Substitutions in a minibinder against a nucleotidyltransferase domain

A tyrosine on one of the target's helices stood near the middle of the binding site, with nonpolar residues, a strand and several charged side chains around it. The target was a nucleotidyltransferase domain-containing protein from an Anaerolineae bacterium, and the binder was a two-helix miniprotein of 63 residues.

Target sequence: MDRKAIEARRHAYRAALQAELGRLQRVLREVGAQEVYLFGSASRGEDRYGSDLDLLVVLESDLPFVERLALLYRQLLPRVEVDILAYTPAEFARLRESNPLVRRACQEGVRLL

Starting binder sequence: MEEYSDEEIEEIQELWLKYLRELAKELAKGEVKSIEEKIELAIEYFDKFVEEAKERIKERRKQ

Backbone model:
Amino acid sequence: MDRKAIEARRHAYRAALQAELGRLQRVLREVGAQEVYLFGSASRGEDRYGSDLDLLVVLESDLPFVERLALLYRQLLPRVEVDILAYTPAEFARLRESNPLVRRACQEGVRLL
Amino acid sequence: MEEYSDEEIEEIQELWLKYLRELAKELAKGEVKSIEEKIELAIEYFDKFVEEAKERIKERRKQ
């Protein structure tokens, strides 16, 4: 595969990621997300060692953390590899100081909502 | 509603990411799967995640 073919594939893949990110944002707004942060490898444009998109979602929920994660993923049905974490506003406010992943999302992430 | 400590949330979130990574690996194997097949596989992985997460928290709280 020559260099132009490789670059064309990378362009198409990035376009697919952008389209999927747009779709995910629409669904997240519909389910009531108050804040959404994009972080991880997608925010840096590097080779994957995990998901292509890392999303931290802040939304009100009556579900415990464990069940909340599973339900949200099912509602979104990501079409690319996505890491999704969902916290209530109270949890987010508390965890941004102590939780390394939440702190990293706040410091390095791009707020999408 | 069950409340988790900050330390429990940290453990659960890492386990969740592990399961998402394992699901992604399984989805990448072999032929392209239908939407229905992807949903069924995800449900299987999520059920395992919930079971393991609750067992880990139960064990942590014994100490």
């Amino acid at each position: 595969m020559d260099r132009k073919a490789i670059e064309a594939r990378r362009h198409a893949y990035r376009a697919a990621l952008q389209a999927e990110l747009g779709r995910l944002q629409r669904v997240l707004r519909e389910v009531g997300a108050q804040e959404v942060y994009l972080f991880g490898s997608a925010s840096r444009g590097e080779d994957r060692y995990g998901s292509d998109l890392d999303l931290l979602v802040v939304l009100e929920s009556d579900l415990p953390f464990v069940e909340r994660l599973a339900l949200l993923y099912r509602q979104l049905l990501p079409r690319v590899e996505v890491d999704i974490l969902a916290y209530t506003p109270a949890e987010f406010a508390r965890l941004r100081e102590s939780n390394p992943l939440v702190r990293r999302a706040c410091q390095e992430g791009v707020r999408l909502l | 509603m069950e409340e988790y400590s900050d330390e429990e949330i940290e453990e659960i979130q890492e386990l969740w990411l592990k399961y998402l990574r394992e699901l992604a690996k399984e989805l990448a194997k072999g032929e392209v799967k239908s939407i229905e097949e992807k949903i069924e596989l995800a449900i299987e992985y999520f059920d395992k995640f919930v079971e393991e997460a609750k067992e880990r928290i139960k064990e942590r709280r014994k100490q």

All structures and outcomes described here were computed, by predicting each complex and assessing its interface, and none was measured. Each candidate was made from the current lead, initially the starting binder, and compared with it.

The first candidate was W16R+I39Y. In the binder's first helix, Trp16 had rested against target Leu69, Ala70 and Tyr73 and hydrogen-bonded to the backbone of Ile84, while Ile39, in the second helix, had touched target Leu77. The variant showed poorer predicted binding and was set aside. Arg16 bonded to the target's Val82 backbone and Asp83, Tyr39 lay against Pro78 and Arg79, and the pose shifted. The new polar contacts may not have compensated for the lost indole ring, although either substitution could have contributed.

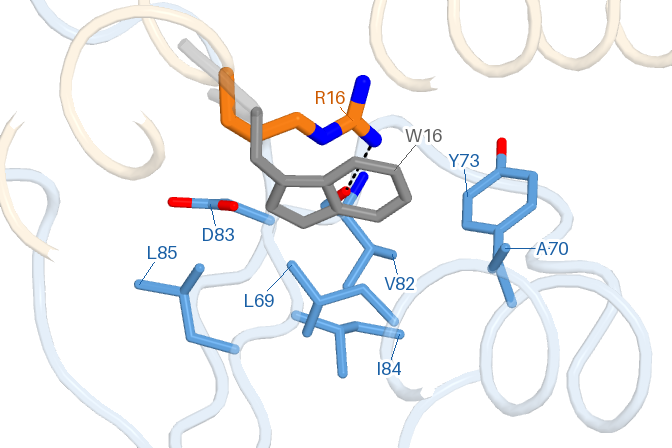
W16R, with the old side chain in gray, the new one in orange, and target residues including Leu69, Tyr73, Val82 and Asp83 in blue. Dashes in these pictures mark polar contacts in a single prediction; the description keeps to bonds found in a majority of the models.

F46Y added a hydroxyl to a ring in the second helix that had leaned on target Tyr73. The mutant looked like an improvement in the model and became the current lead. Tyr46 kept the same partner, while binder Arg21 gained a salt bridge to target Glu81, and binder Gln13 and Phe49 reached target Leu85 and Leu69, respectively. With no bond evident for the hydroxyl, the benefit may have come from a small resettling of the helices.

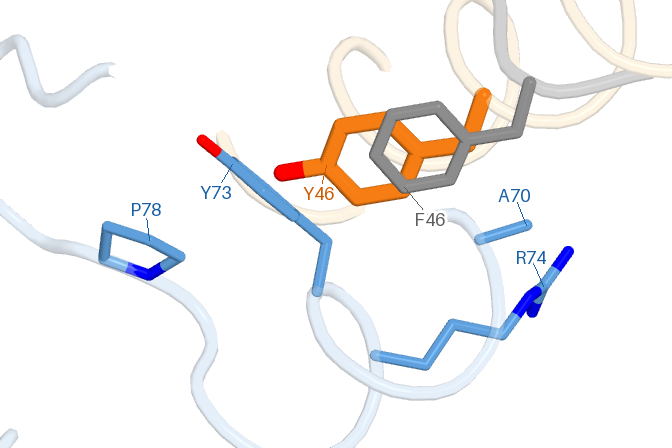
F46Y beside target Ala70, Tyr73, Arg74 and Pro78.

In L20T+D47E, the residues replaced were Leu20, which had spanned target Tyr73 and Asp83, and Asp47, which had paired with target Arg74. For this binder, the combination was predicted to hinder binding severely. Glu47 preserved the salt bridge, but Thr20 touched only Asp83. The shorter, more polar threonine was the likelier cause, since it no longer covered the tyrosine, but it was not tested alone.

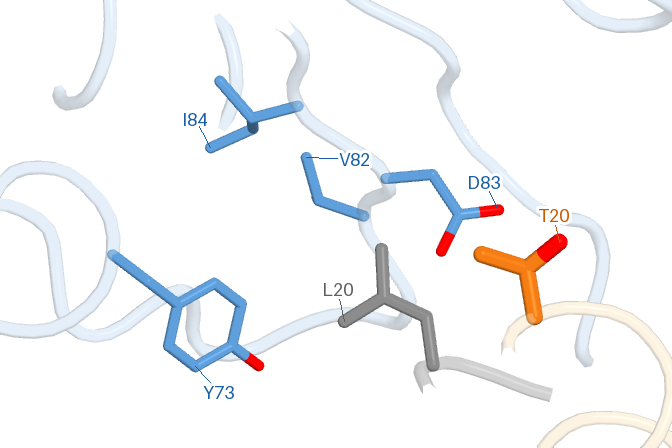
L20T beside target Tyr73, Val82, Asp83 and Ile84.

I9K+K38R combined a substitution in each helix. Ile9 had nestled among target Phe65, Glu91 and Leu95, whereas Lys38 had no consistent partner. The computed verdict was strongly destabilizing for binding. The binder could not be placed on the target with confidence, so no new contacts could be assigned.

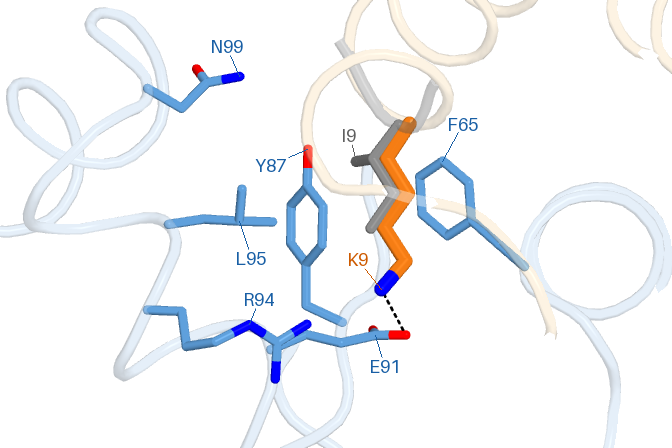
The I9K position, with target Phe65, Glu91, Arg94 and Leu95.

K38R was then made alone, again replacing the lysine that had no regular hold on the target. It was predicted to be neutral for binding and was not retained. Arg38 formed a hydrogen bond to the backbone of target Arg79, but such a bond on a loop probably offered little advantage over contact with water.

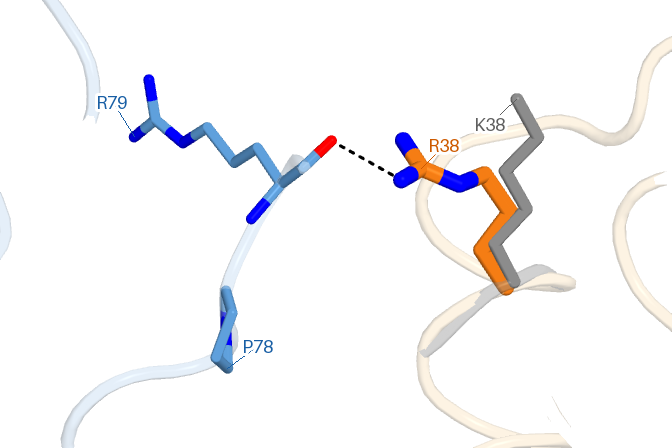
K38R beside target Pro78 and Arg79.

I9K was likewise made alone, removing the isoleucine from target Phe65, Glu91 and Leu95. The predicted strength of binding shrank sharply. Again no reliable pose emerged, so this substitution was sufficient to account for the result of the pair. Lysine presumably brought a charge that was costly to bury against Phe65 and Leu95, even with a glutamate nearby.

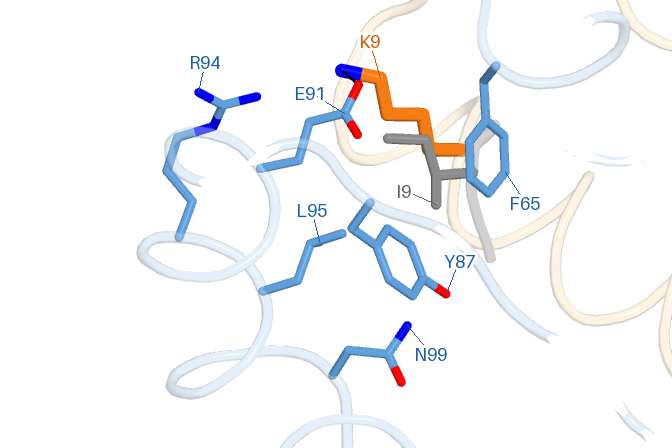
The I9K position, with target Phe65, Tyr87, Glu91 and Leu95.

L20A+Y45L trimmed the leucine lying across target Tyr73 and Asp83 and replaced a binder tyrosine that had no lasting target contact. The variant showed much poorer predicted binding. Ala20 only grazed Asp83, Leu45 remained unengaged, and binder Trp16 lost its contact with target Tyr73. As with threonine, a small residue at position 20 seemed to leave the target's ring poorly covered, although an effect of Leu45 on the binder's fold could not be excluded.

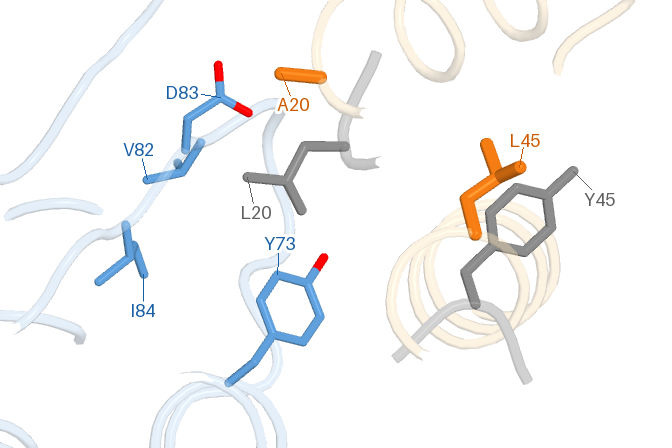
L20A+Y45L, with target Tyr73, Val82, Asp83 and Ile84.

The next candidate, K38R+Y46M, replaced the unengaged Lys38 together with Tyr46, whose partner had been target Tyr73. It looked like a step forward in the prediction, and both substitutions passed into the current lead. Met46 touched target Ala70, Tyr73 and Arg74, while Arg38 lay along Arg79 and bonded to the Pro78 backbone. Binder Leu23 and Ala42 also closed on Tyr73. Because K38R alone had been neutral, methionine was the probable source of the gain, its flexible chain perhaps following the target helix better than either ring.

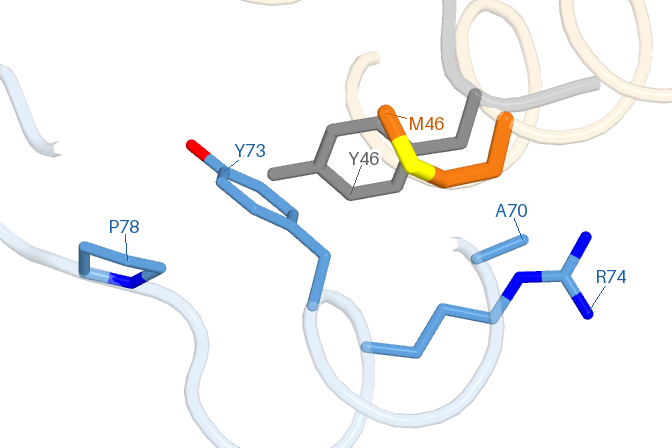
Y46M beside target Ala70, Tyr73, Arg74 and Pro78.

L20M+R38E exchanged the leucine on target Tyr73 and Asp83 and reversed the charge of the arginine beside target Pro78 and Arg79. For this binder, the pair was expected to hinder binding. Met20 kept both of leucine's partners, and Glu38 traded the backbone bond for a salt bridge with Arg79, while binder Ala42 left Tyr73. These contacts did not clearly explain the decline or assign it to either substitution.

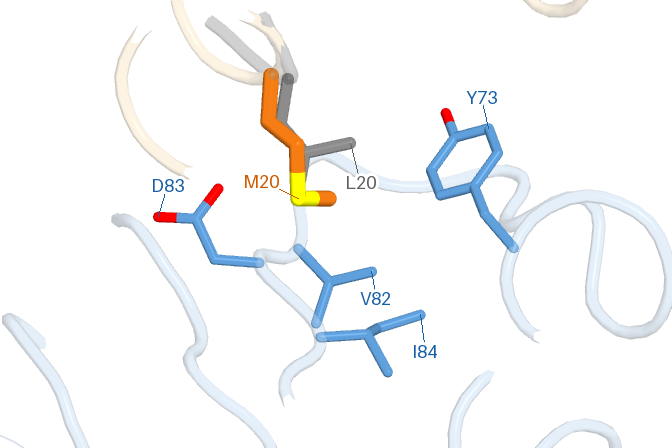
L20M beside target Tyr73, Val82, Asp83 and Ile84.

L17M altered a first-helix leucine that had touched target Asp83. The modelled verdict was neutral for binding, and the current lead stood. Met17 kept that contact and extended to target Leu85, suggesting that this position accepted another nonpolar chain but gained little from its reach.

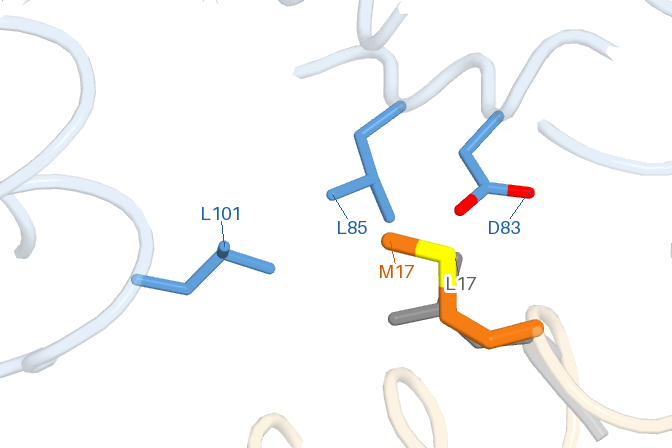
L17M beside target Asp83, Leu85 and Leu101.

E2R+F49Y changed Glu2, which had only brushed target Pro64 from the binder's N-terminal loop, and Phe49, which had sat on target Val66 and Leu69. The pair was predicted to have no appreciable effect on binding and was not kept. Arg2 found no stable partner. Tyr49 stayed on Val66, bonded to its backbone and exchanged Leu69 for Ala70, so gains and losses may have roughly balanced.

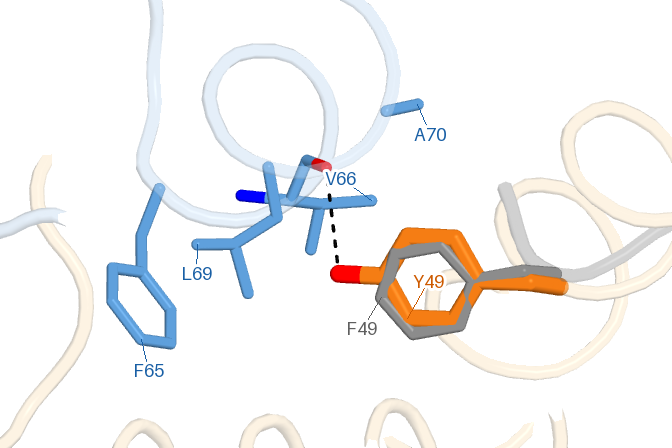
F49Y beside target Phe65, Val66, Leu69 and Ala70.

L20D+L23D put carboxylates in place of two leucines, both of which had contacted target Tyr73, with Leu20 also touching Asp83. The computed strength of binding fell steeply. Asp20 formed a salt bridge with target Arg44 but sat close to the like charge of Asp83, and Asp23 scarcely reached target Glu81. Neither touched Tyr73, and binder Trp16 lost target Leu69 and Ala70. Lost nonpolar cover and charge repulsion together probably outweighed the new ion pair.

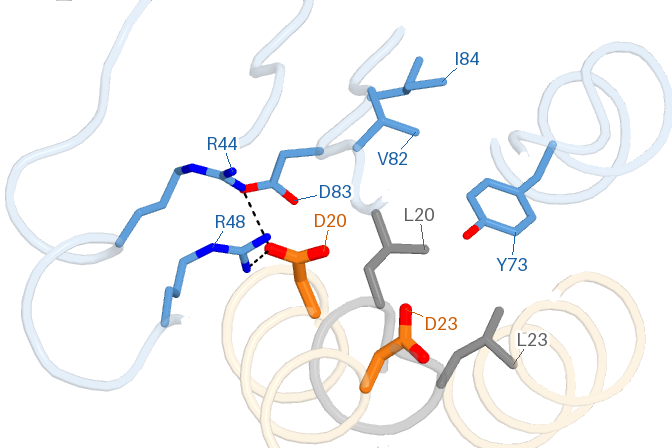
L20D+L23D, with target Arg44, Arg48, Tyr73 and Asp83.

Q13N removed one methylene from a glutamine that had lain against target Phe65 and hydrogen-bonded to Tyr87 and Asn99. The variant showed far weaker predicted binding. Asn13 kept the bond to Tyr87 and touched Leu85, but lost Asn99 and Phe65. The amide evidently needed glutamine's length to bridge both polar partners, which would explain so large a cost for a conservative substitution.

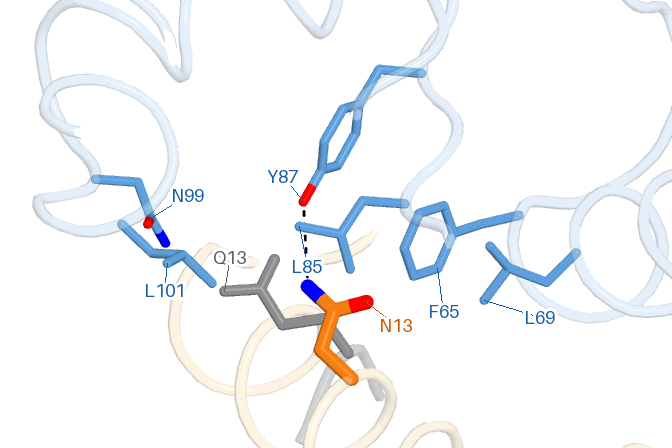
Q13N beside target Phe65, Leu85, Tyr87 and Asn99.

R38T shortened the arginine that had contacted target Arg79 and the Pro78 backbone. In the model the mutant looked equivalent to the current lead, which was retained. Thr38 made no persistent target contact, supporting the inference that arginine's hold on this loop contributed little.

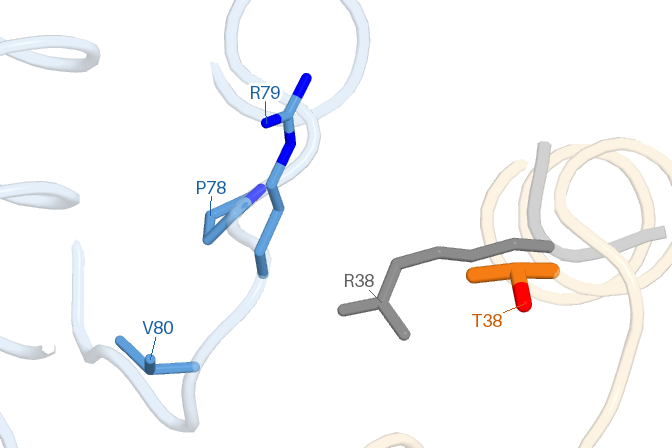
R38T beside target Pro78, Arg79 and Val80.

I43A+A53V made one second-helix residue smaller and another larger. Ile43 had rested on target Arg74, and Ala53 on target Val66. For this binder, the pair was predicted to be binding-neutral and was not adopted. Ala43 all but lost Arg74, Val53 stayed on Val66, and the salt bridge from binder Lys54 to target Glu67 disappeared. Either both positions tolerated a change in size or their effects cancelled.

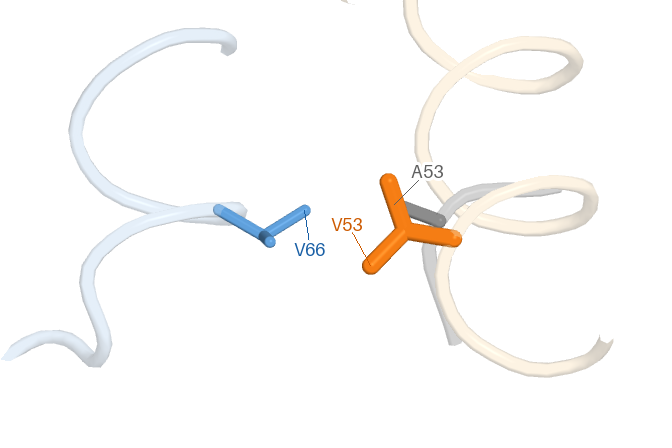
A53V beside target Val66.

W16V replaced the tryptophan, which in the current lead touched target Leu69, Ala70, Tyr73 and Leu85 and bonded to the Ile84 backbone. The predicted verdict was destabilizing for binding. Val16 reached only Leu69. This single substitution indicated that nonpolar character was not enough here, probably because valine could neither span the space between the target's helix and strand nor donate a side-chain hydrogen bond.

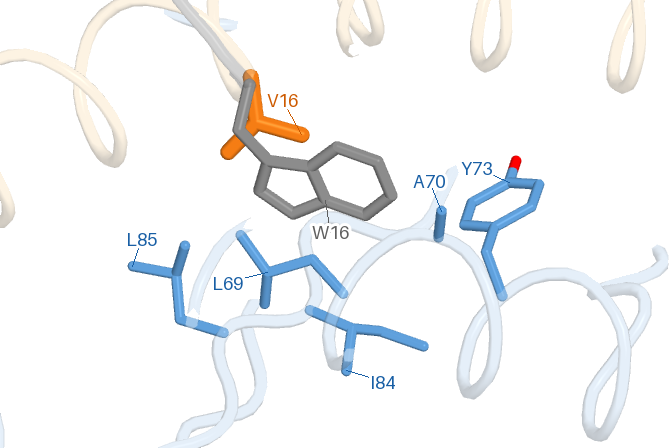
W16V beside target Leu69, Ala70, Tyr73, Ile84 and Leu85.

W16F+M46F placed phenylalanine at that same tryptophan position and at Met46, which had contacted target Ala70, Tyr73 and Arg74. The pair was predicted to be detrimental to binding. Phe16 retained Leu69 and Leu85 but lost Ala70, Tyr73 and the backbone bond, and Phe46 touched only Tyr73. Both losses agreed with earlier results at these positions, although their shares could not be separated.

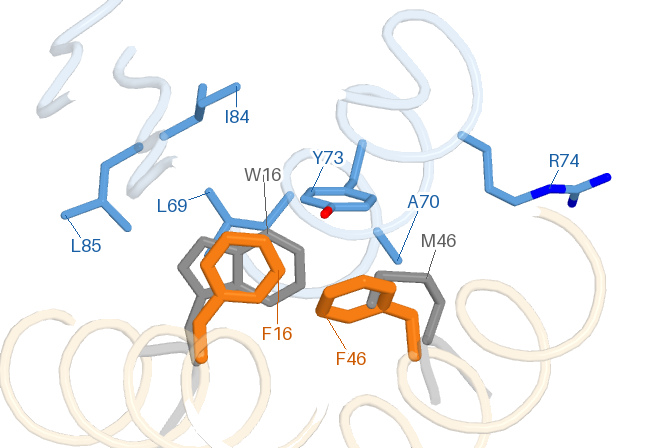
W16F+M46F, with target Leu69, Ala70, Tyr73, Arg74 and Ile84.

A42V+I43D changed neighbors in the second helix, where Ala42 had touched target Tyr73 and Ile43 had lain against target Arg74. The predicted strength of binding grew, and the candidate became the current lead. Val42 contacted Leu77 as well as Tyr73, while Asp43 formed a salt bridge with Arg74 and a hydrogen bond to it through its own backbone. Fuller packing and a complementary charge were both plausible contributors, but neither was tested separately.

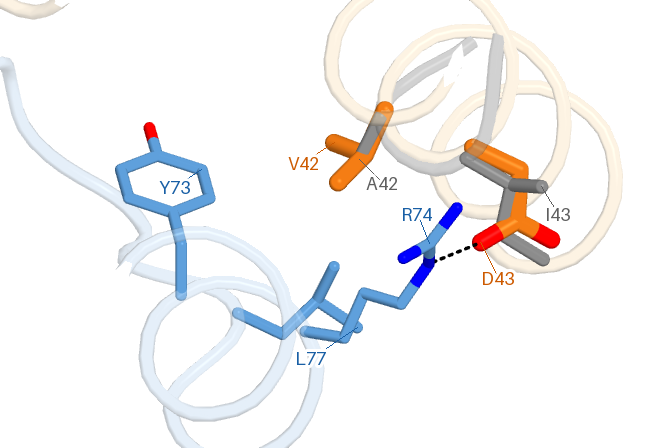
A42V+I43D beside target Tyr73, Arg74 and Leu77.

This candidate was the best overall. It differed from the starting binder by K38R+A42V+I43D+F46M, all in the second helix, and its predicted binding was far better, with a confidently modelled interface.

Final binder sequence: MEEYSDEEIEEIQELWLKYLRELAKELAKGEVKSIEERIELVDEYMDKFVEEAKERIKERRKQ

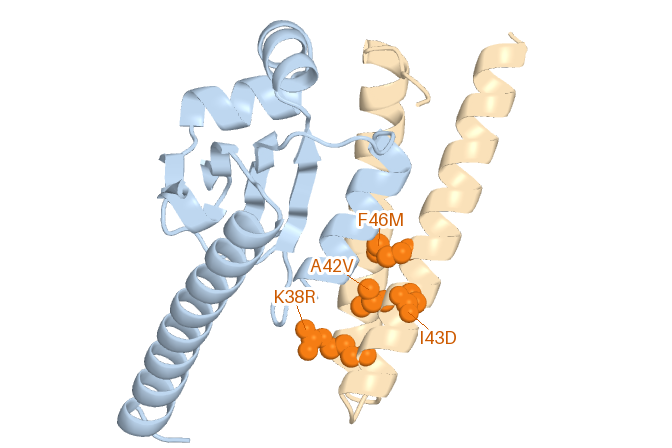
The final complex, with the target in pale blue, the binder in pale orange and the side chains that differ from the start as orange spheres.

Taken together, the predictions favored a binder that surrounded target Tyr73 with nonpolar side chains: tryptophan at position 16, leucine at 20 and 23, valine at 42 and methionine at 46. Tryptophan also supplied a hydrogen bond to the target's Ile84 backbone. Further along the first helix, they favored isoleucine at position 9 against target Phe65 and Leu95, and glutamine at 13, long enough to reach both Tyr87 and Asn99. Target Arg74 was paired with binder aspartates at 43 and 47. The evidence was firmest at positions 9, 13 and 16, where single substitutions lowered predicted binding, whereas the preferences at 20, 23, 42 and 43 rested on paired changes.

The predictions argued against lysine at position 9, a shorter amide at 13, a smaller or charged residue at 16, and small or polar residues at 20, particularly an acid beside target Asp83. Positions 2, 17, 38, 49 and 53 appeared more permissive, and a new hydrogen bond or salt bridge did not rescue any candidate that stripped the nonpolar cover from target Tyr73.